Substitutions in a minibinder against Ssed_4252

The target is the bacterial UPF0102 protein Ssed_4252.

Target sequence: MMDNNEPISAEHGQAGENLAMNYLLEQGLTFIERNVRFKFGEIDLVMKNGKEWIFVEVKYRSKSQYGGAINALSSGQIKRLRRAAEHYMQLNNIDAICRFDLIAVDAGQIQWLPNAF

Starting binder sequence: MKRRFRFASDMTFEEQLEYYLAAGERARTAALVFLAHQVVAHRYPDNPELVRLAEEALALFEEPTDDPAEHLARLKRQARRIIRRIQ

In silico complex, binder last:
Amino acid sequence: MMDNNEPISAEHGQAGENLAMNYLLEQGLTFIERNVRFKFGEIDLVMKNGKEWIFVEVKYRSKSQYGGAINALSSGQIKRLRRAAEHYMQLNNIDAICRFDLIAVDAGQIQWLPNAF
Amino acid sequence: MKRRFRFASDMTFEEQLEYYLAAGERARTAALVFLAHQVVAHRYPDNPELVRLAEEALALFEEPTDDPAEHLARLKRQARRIIRRIQ
């Protein structure tokens, strides 16, 4: 028997977002919603920690192609994420501190960078 | 009253520090530890003592624990050690 039952890689799509969400739930965050899309930007995960709102970007990495997860975000991506978060907060009448967390997923491994930008 | 959301990253370093230092729970302590590490990496990369302290804080964060309250207190103390040295 040469093949083992290995976990499916969480590097892409829904599987990666599910892994990231489950990881953050284990860290004590509460899930609010996912895949929030506006014309001008999108948010992968919306989470809470107490009264703090946390907008999560999930990035998929090839093992040797990136320096650090934070270097994978362009200023344009950051601007779009901030704009989407601003709109989300306004639509939902949220008056709170909010932050952006980055989750890097690489071959089923999670790197969590809280308050990354 | 004009009450608005506020992004943590738009706050000054002092404001973020005060906000996260007040936290008594793991997710905000995680943010504090990583904030301290980021400041050291960006502003003090050539200070080996600060780099060591910052790396030790991340290592402590990753340690398994059977006493979460004590582990959290240790994390906060380590973060404070770094923060005092960079202010």

All structures and changes in binding described here are predictions, not measurements.

The first variant changes the binder's loop arginine 3 to tyrosine and alanine 8 to glycine. Arg3 has no steady contact, while Ala8 forms a backbone hydrogen bond with target Cys98. In our computational screen, the pair is predicted to weaken binding greatly. No reliable pose emerges; glycine's flexibility may loosen the backbone pairing.

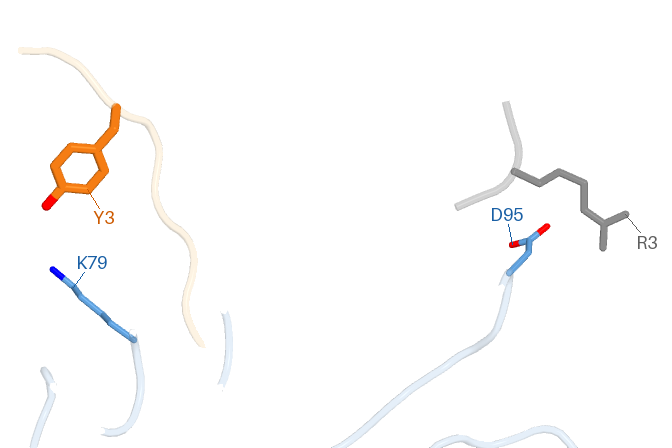
Arginine 3 to tyrosine, overlaid on the starting pose near target Lys79 and Asp95, with the old side chain gray, the new one orange and target residues blue. Only one of the repeated predictions is pictured each time, with dashes for its possible hydrogen bonds; the discussion ignores those that don't recur across predictions.

Next come alanine 8 to valine and, in helix 2, glutamine 38 to lysine. Ala8 pairs with target Cys98, and Gln38 grazes target Asn115 and Ala116. Introducing both increases predicted affinity, and this variant becomes the incumbent. Val8 keeps the backbone bond and packs against target Arg99, while Lys38 bonds to the backbone of target Asn115. Valine favors extended backbones, which may suit pairing with a strand, but either substitution could be responsible.

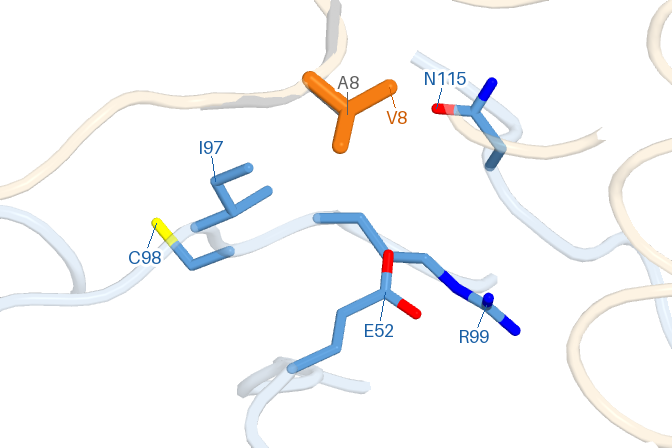
Alanine 8 to valine, with target Glu52, Ile97, Cys98, Arg99 and Asn115.

Another variant changes loop arginine 6 to tyrosine and helix 2 arginine 26 to asparagine. Arg6 makes backbone bonds with target Ala96 and Cys98, and Arg26 hydrogen-bonds to target Gln27. The variant is predicted to bind far less tightly than the incumbent. The Ala96 and Gln27 bonds both disappear, and new packing elsewhere in the loop apparently cannot compensate.

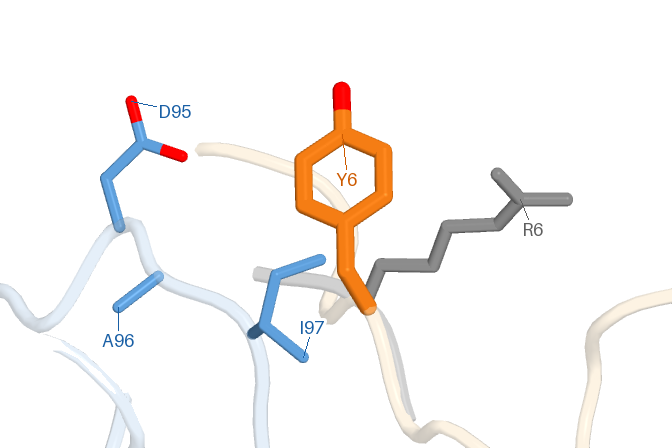
Arginine 6 to tyrosine, with target Asp95, Ala96 and Ile97.

Loop phenylalanine 5 to glutamine is paired with helix 2 phenylalanine 34 to isoleucine. Phe5 lies against target Glu86, Met89 and Gln90, and Phe34 against target Leu113 and Pro114. The screen predicts much weaker binding. Ile34 retains both partners, but Gln5 only brushes Glu86, suggesting that the lost ring packing on the target helix is costly.

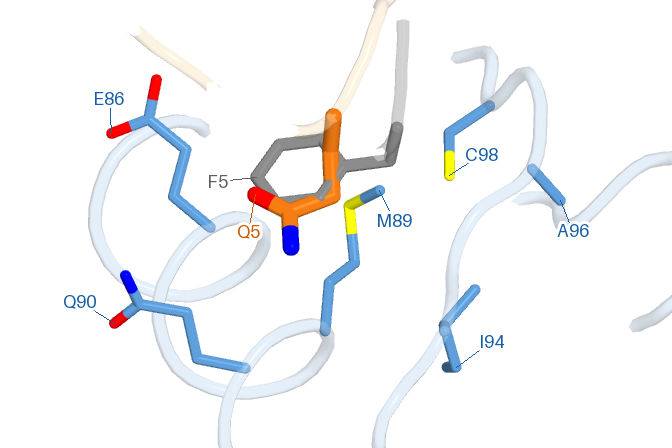
Phenylalanine 5 to glutamine, with target Glu86, Met89, Gln90, Ile94, Ala96 and Cys98.

Phenylalanine 5 to tyrosine alters the same ring, alongside glutamate 25 to leucine at a loop position that hydrogen-bonds to target Asn49. Together they sharply decrease predicted affinity. The complex cannot be modelled with confidence, so the added hydroxyl and the loss of a polar partner for Asn49 both remain suspects.

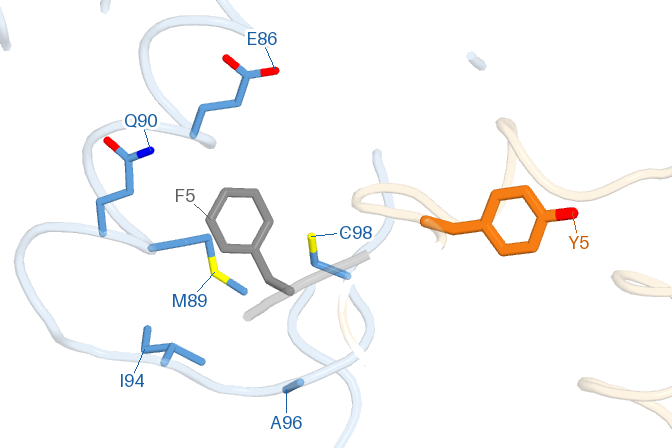
Phenylalanine 5 to tyrosine, overlaid on the incumbent's pose with target Glu86, Met89, Gln90, Ile94, Ala96 and Cys98.

The next variant combines methionine 11 to phenylalanine, glutamine 16 to threonine and tyrosine 20 to histidine. Loop residue Met11 packs on target Ile97; in helix 1, Gln16 bonds to target Asn115 and Tyr20 to target Glu52. It is expected to bind far less tightly. Its pose is uncertain, but the shorter side chains at 16 and 20 may fall short of their partners.

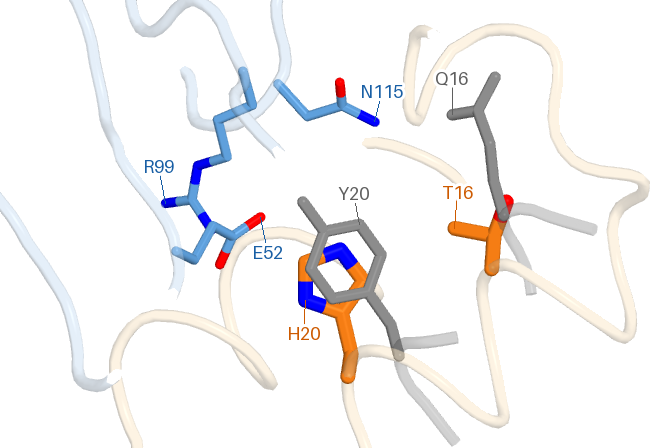
Tyrosine 20 to histidine and glutamine 16 to threonine, overlaid on the incumbent's pose with target Glu52, Arg99 and Asn115.

Arginine 3 to tryptophan, serine 9 to valine and alanine 31 to tyrosine all add bulk. Arg3 now forms a salt bridge with target Glu86, loop residue Ser9 bonds to target Arg82, and Ala31 in helix 2 skims target Arg99 and Pro114. Binding is predicted to weaken greatly. No dependable pose results; crowding is a plausible but unconfirmed cause.

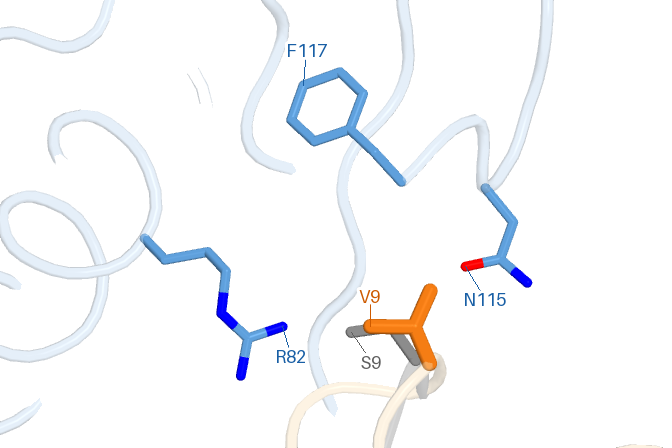
Serine 9 to valine, with target Arg82, Asn115 and Phe117.

Arginine 4 to glycine comes with leucine 35 to threonine. Loop residue Arg4 rests on target Asp95, and Leu35 in helix 2 hardly reaches target Asn115. Introducing them greatly increases predicted affinity, giving a new incumbent. Thr35 hydrogen-bonds to Asn115, whose amide probably suits a hydroxyl better than a hydrocarbon. Gly4 makes little contact, though it may let the loop settle differently, and binder Arg3 moves away from both the like-charged target Arg82 and its partner Glu86.

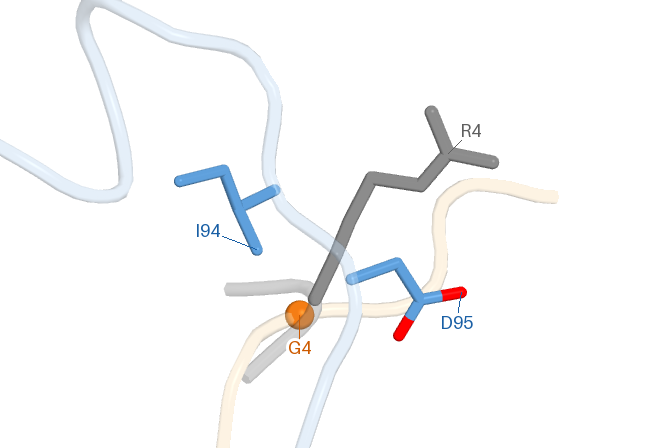
Arginine 4 to glycine, with target Ile94 and Asp95.

Helix 2 then receives phenylalanine 34 to leucine, threonine 35 to leucine and lysine 38 to glutamine. Phe34 covers target Leu113 and Pro114, while the other two bond to target Asn115. This variant is predicted to bind far less tightly than the incumbent. Both bonds and the Leu113 packing vanish, which suggests this target loop matters without singling out one contact.

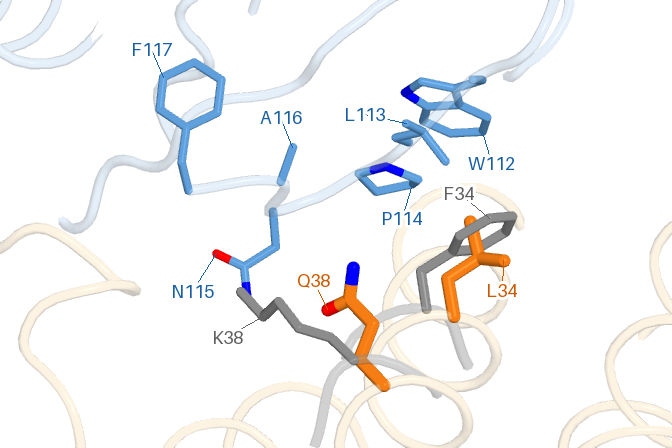
Phenylalanine 34 to leucine and lysine 38 to glutamine, with target residues Trp112 through Phe117.

Glycine 4 to arginine is tried with methionine 11 to lysine. Gly4 grazes target Asp95, and Met11 packs on target Ile97. The screen predicts much weaker binding, with no trustworthy pose. Earlier designs held a pose with Arg4, so suspicion falls on placing a charge against hydrophobic Ile97.

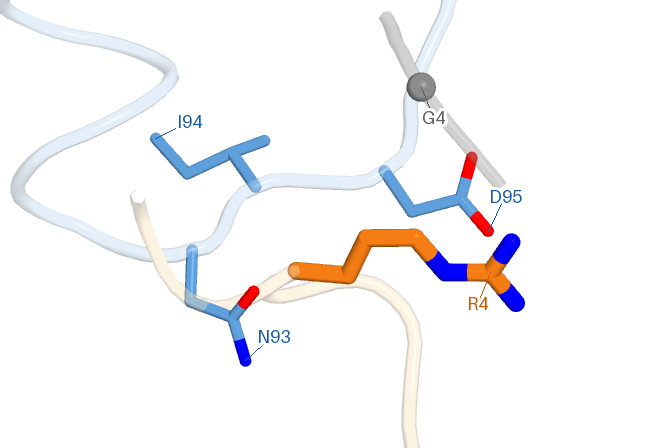
Glycine 4 to arginine, overlaid on the incumbent's pose with target Asn93, Ile94 and Asp95.

The following variant carries serine 9 to glycine, alanine 30 to methionine and leucine 72 to threonine. Ser9 bonds to target Arg82, Ala30 in helix 2 touches target Trp112, and Leu72 in helix 4 has no steady contact. Predicted affinity increases, and all three pass into the new incumbent. Gly9 gives up its bond and Thr72 stays off the interface, but Met30 offers Trp112 a longer nonpolar surface. Binder Gly4 gains a backbone bond with target Ala96, and binder Phe61 regains contact with Trp112, so the benefit may be spread across several sites.

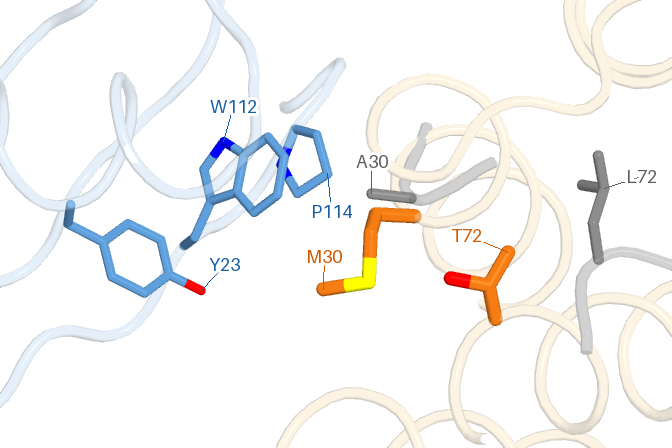
Alanine 30 to methionine and leucine 72 to threonine, with target Tyr23, Trp112 and Pro114.

In helix 3, phenylalanine 61 to histidine accompanies glutamate 62 to leucine. Phe61 packs on target Trp112 and Pro114, and Glu62 brushes target Gln111. The variant is predicted to bind about as tightly as the incumbent, which stays. His61 keeps Pro114 and bonds to the Trp112 backbone, while Leu62 packs on Gln111, apparently an even trade.

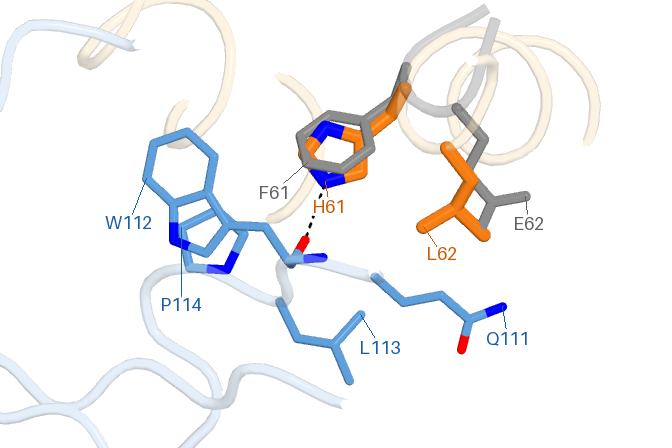
Phenylalanine 61 to histidine and glutamate 62 to leucine, with target Gln111, Trp112, Leu113 and Pro114.

Tyrosine 19 to phenylalanine and threonine 35 to serine each trim a small group. Tyr19 in helix 1 packs on target Glu52 and Ile97, and Thr35 bonds to target Asn115. The pair is predicted to weaken binding greatly. No convincing pose is found, and the known contacts do not explain such a large effect.

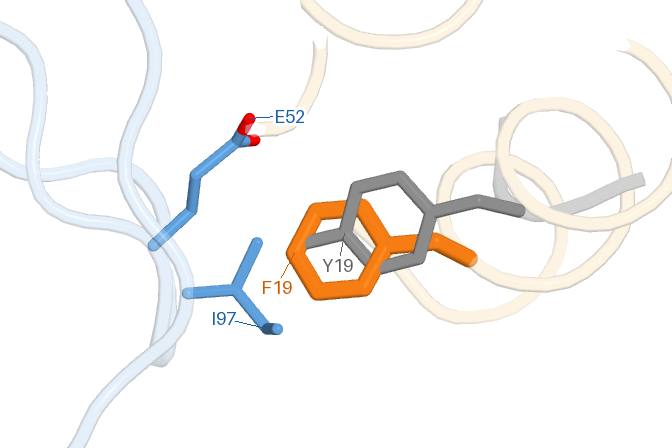
Tyrosine 19 to phenylalanine, with target Glu52 and Ile97.

Phenylalanine 61 to histidine returns, now with histidine 37 to alanine. Phe61 lies on target Trp112 and Pro114, while His37 in helix 2 has no steady contact. Predicted affinity is essentially unchanged, and the incumbent stays. His61 packs only on Pro114, suggesting that either ring serves here.

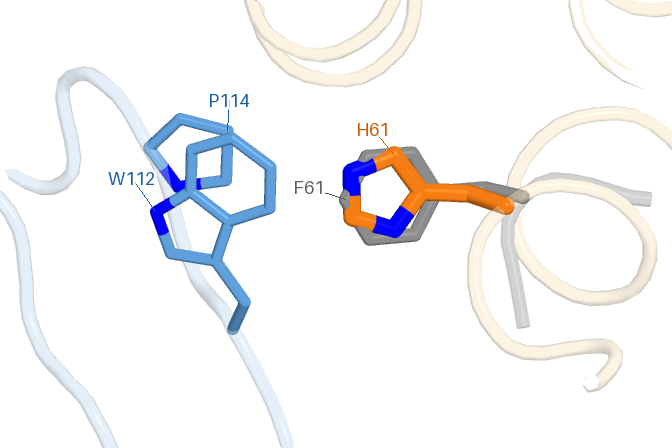
Phenylalanine 61 to histidine, with target Trp112 and Pro114.

Arginine 6 to methionine, valine 8 to leucine and methionine 30 to phenylalanine are tested together. Arg6 and Val8 pair with the target backbone around Cys98, and Met30 packs on target Trp112. The variant is expected to bind far less tightly. Those contacts survive, but Met6 and Leu8 now press on target Ile97 while binder Met11 loses it. They may displace Met11, although the contacts explain the drop poorly.

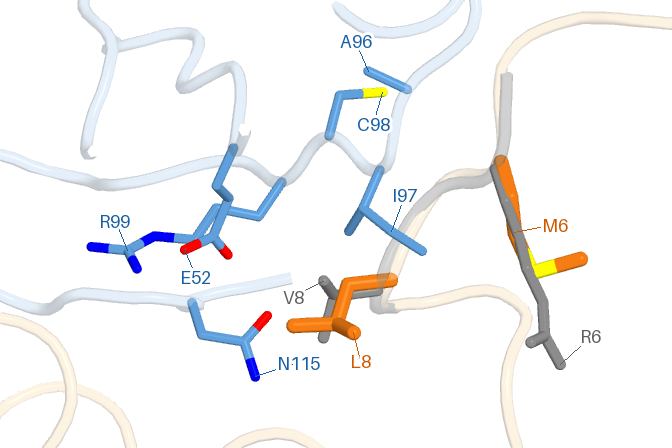
Valine 8 to leucine and arginine 6 to methionine, with target Glu52, Ala96, Ile97, Cys98, Arg99 and Asn115.

Phenylalanine 5 to glutamate joins phenylalanine 7 to proline. Phe5 covers target Glu86, Met89 and Gln90, while loop residue Phe7 nestles among target Arg82, Ala85, Glu86, Cys98 and Phe100. The screen predicts much weaker binding and yields no reliable pose. Both rings are gone, glutamate may repel Glu86, and proline may distort the paired backbone.

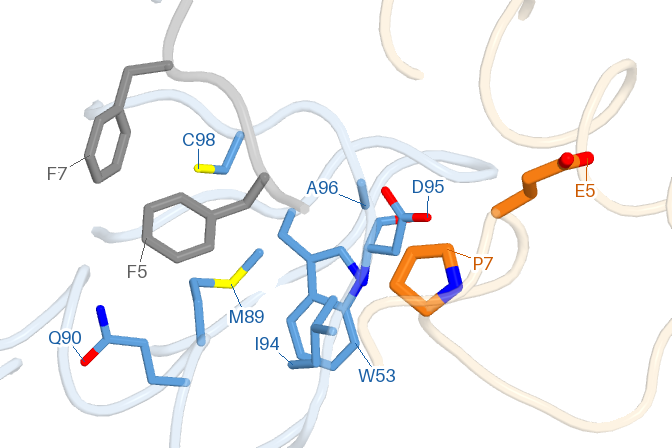
Phenylalanine 7 to proline and phenylalanine 5 to glutamate, overlaid on the incumbent's pose with target Trp53, Met89, Gln90, Ile94, Asp95, Ala96 and Cys98.

Phenylalanine 7 to tyrosine, in that same pocket, is combined with phenylalanine 61 to leucine, over target Trp112 and Pro114. Introducing them decreases predicted affinity. Tyr7 bonds to the backbone of target Arg82 and Glu86 but loses its packing on Ala85 and Glu86, while Leu61 scarcely reaches its partners. Either burying a hydroxyl or losing the ring at 61 could be the cost.

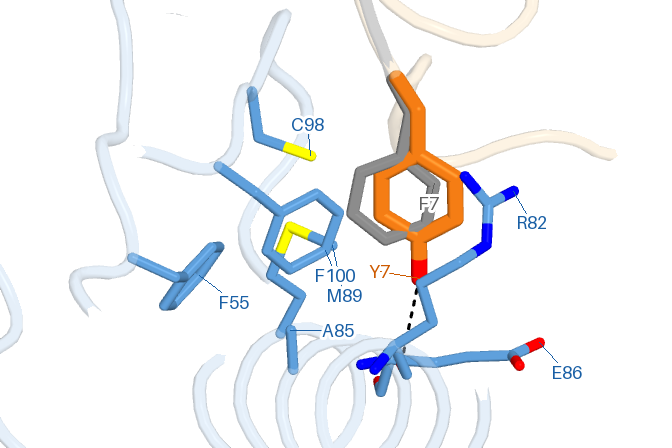
Phenylalanine 7 to tyrosine, with target Phe55, Arg82, Ala85, Glu86, Met89, Cys98 and Phe100.

The best design overall carries Gly4, Val8, Gly9, Met30, Thr35, Lys38 and Thr72. It has a confidently modelled interface and is predicted to bind far more tightly than the starting binder.

Final binder sequence: MKRGFRFVGDMTFEEQLEYYLAAGERARTMALVFTAHKVVAHRYPDNPELVRLAEEALALFEEPTDDPAEHTARLKRQARRIIRRIQ

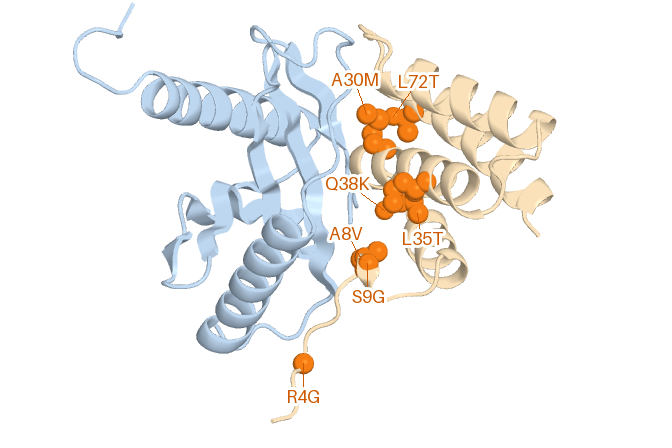
The final complex, with the target pale blue, the binder pale orange and side chains that differ from the start as orange spheres.

The predictions favor a binder loop whose backbone at positions 4, 6 and 8 pairs with target Ala96 and Cys98, with glycine at 4 and 9 and valine at 8. Phenylalanines at 5 and 7 cover the target helix from Arg82 to Gln90. Binder Met11 and Tyr19 pack on target Ile97, while Tyr20 and Arg28 supply a hydrogen bond and a salt bridge to target Glu52.

Along target Trp112 to Pro114, the predictions favor methionine at binder position 30, phenylalanine at 34 and a ring at 61. Target Asn115 suits hydrogen-bonding partners, here Gln16, Thr35 and Lys38. Because substitutions were tested in groups, these preferences are inferences, as is the advice to avoid polar groups at 5 and 7, charge or extra bulk near target Ile97, and changes that strip hydrogen bonds from target Asn115.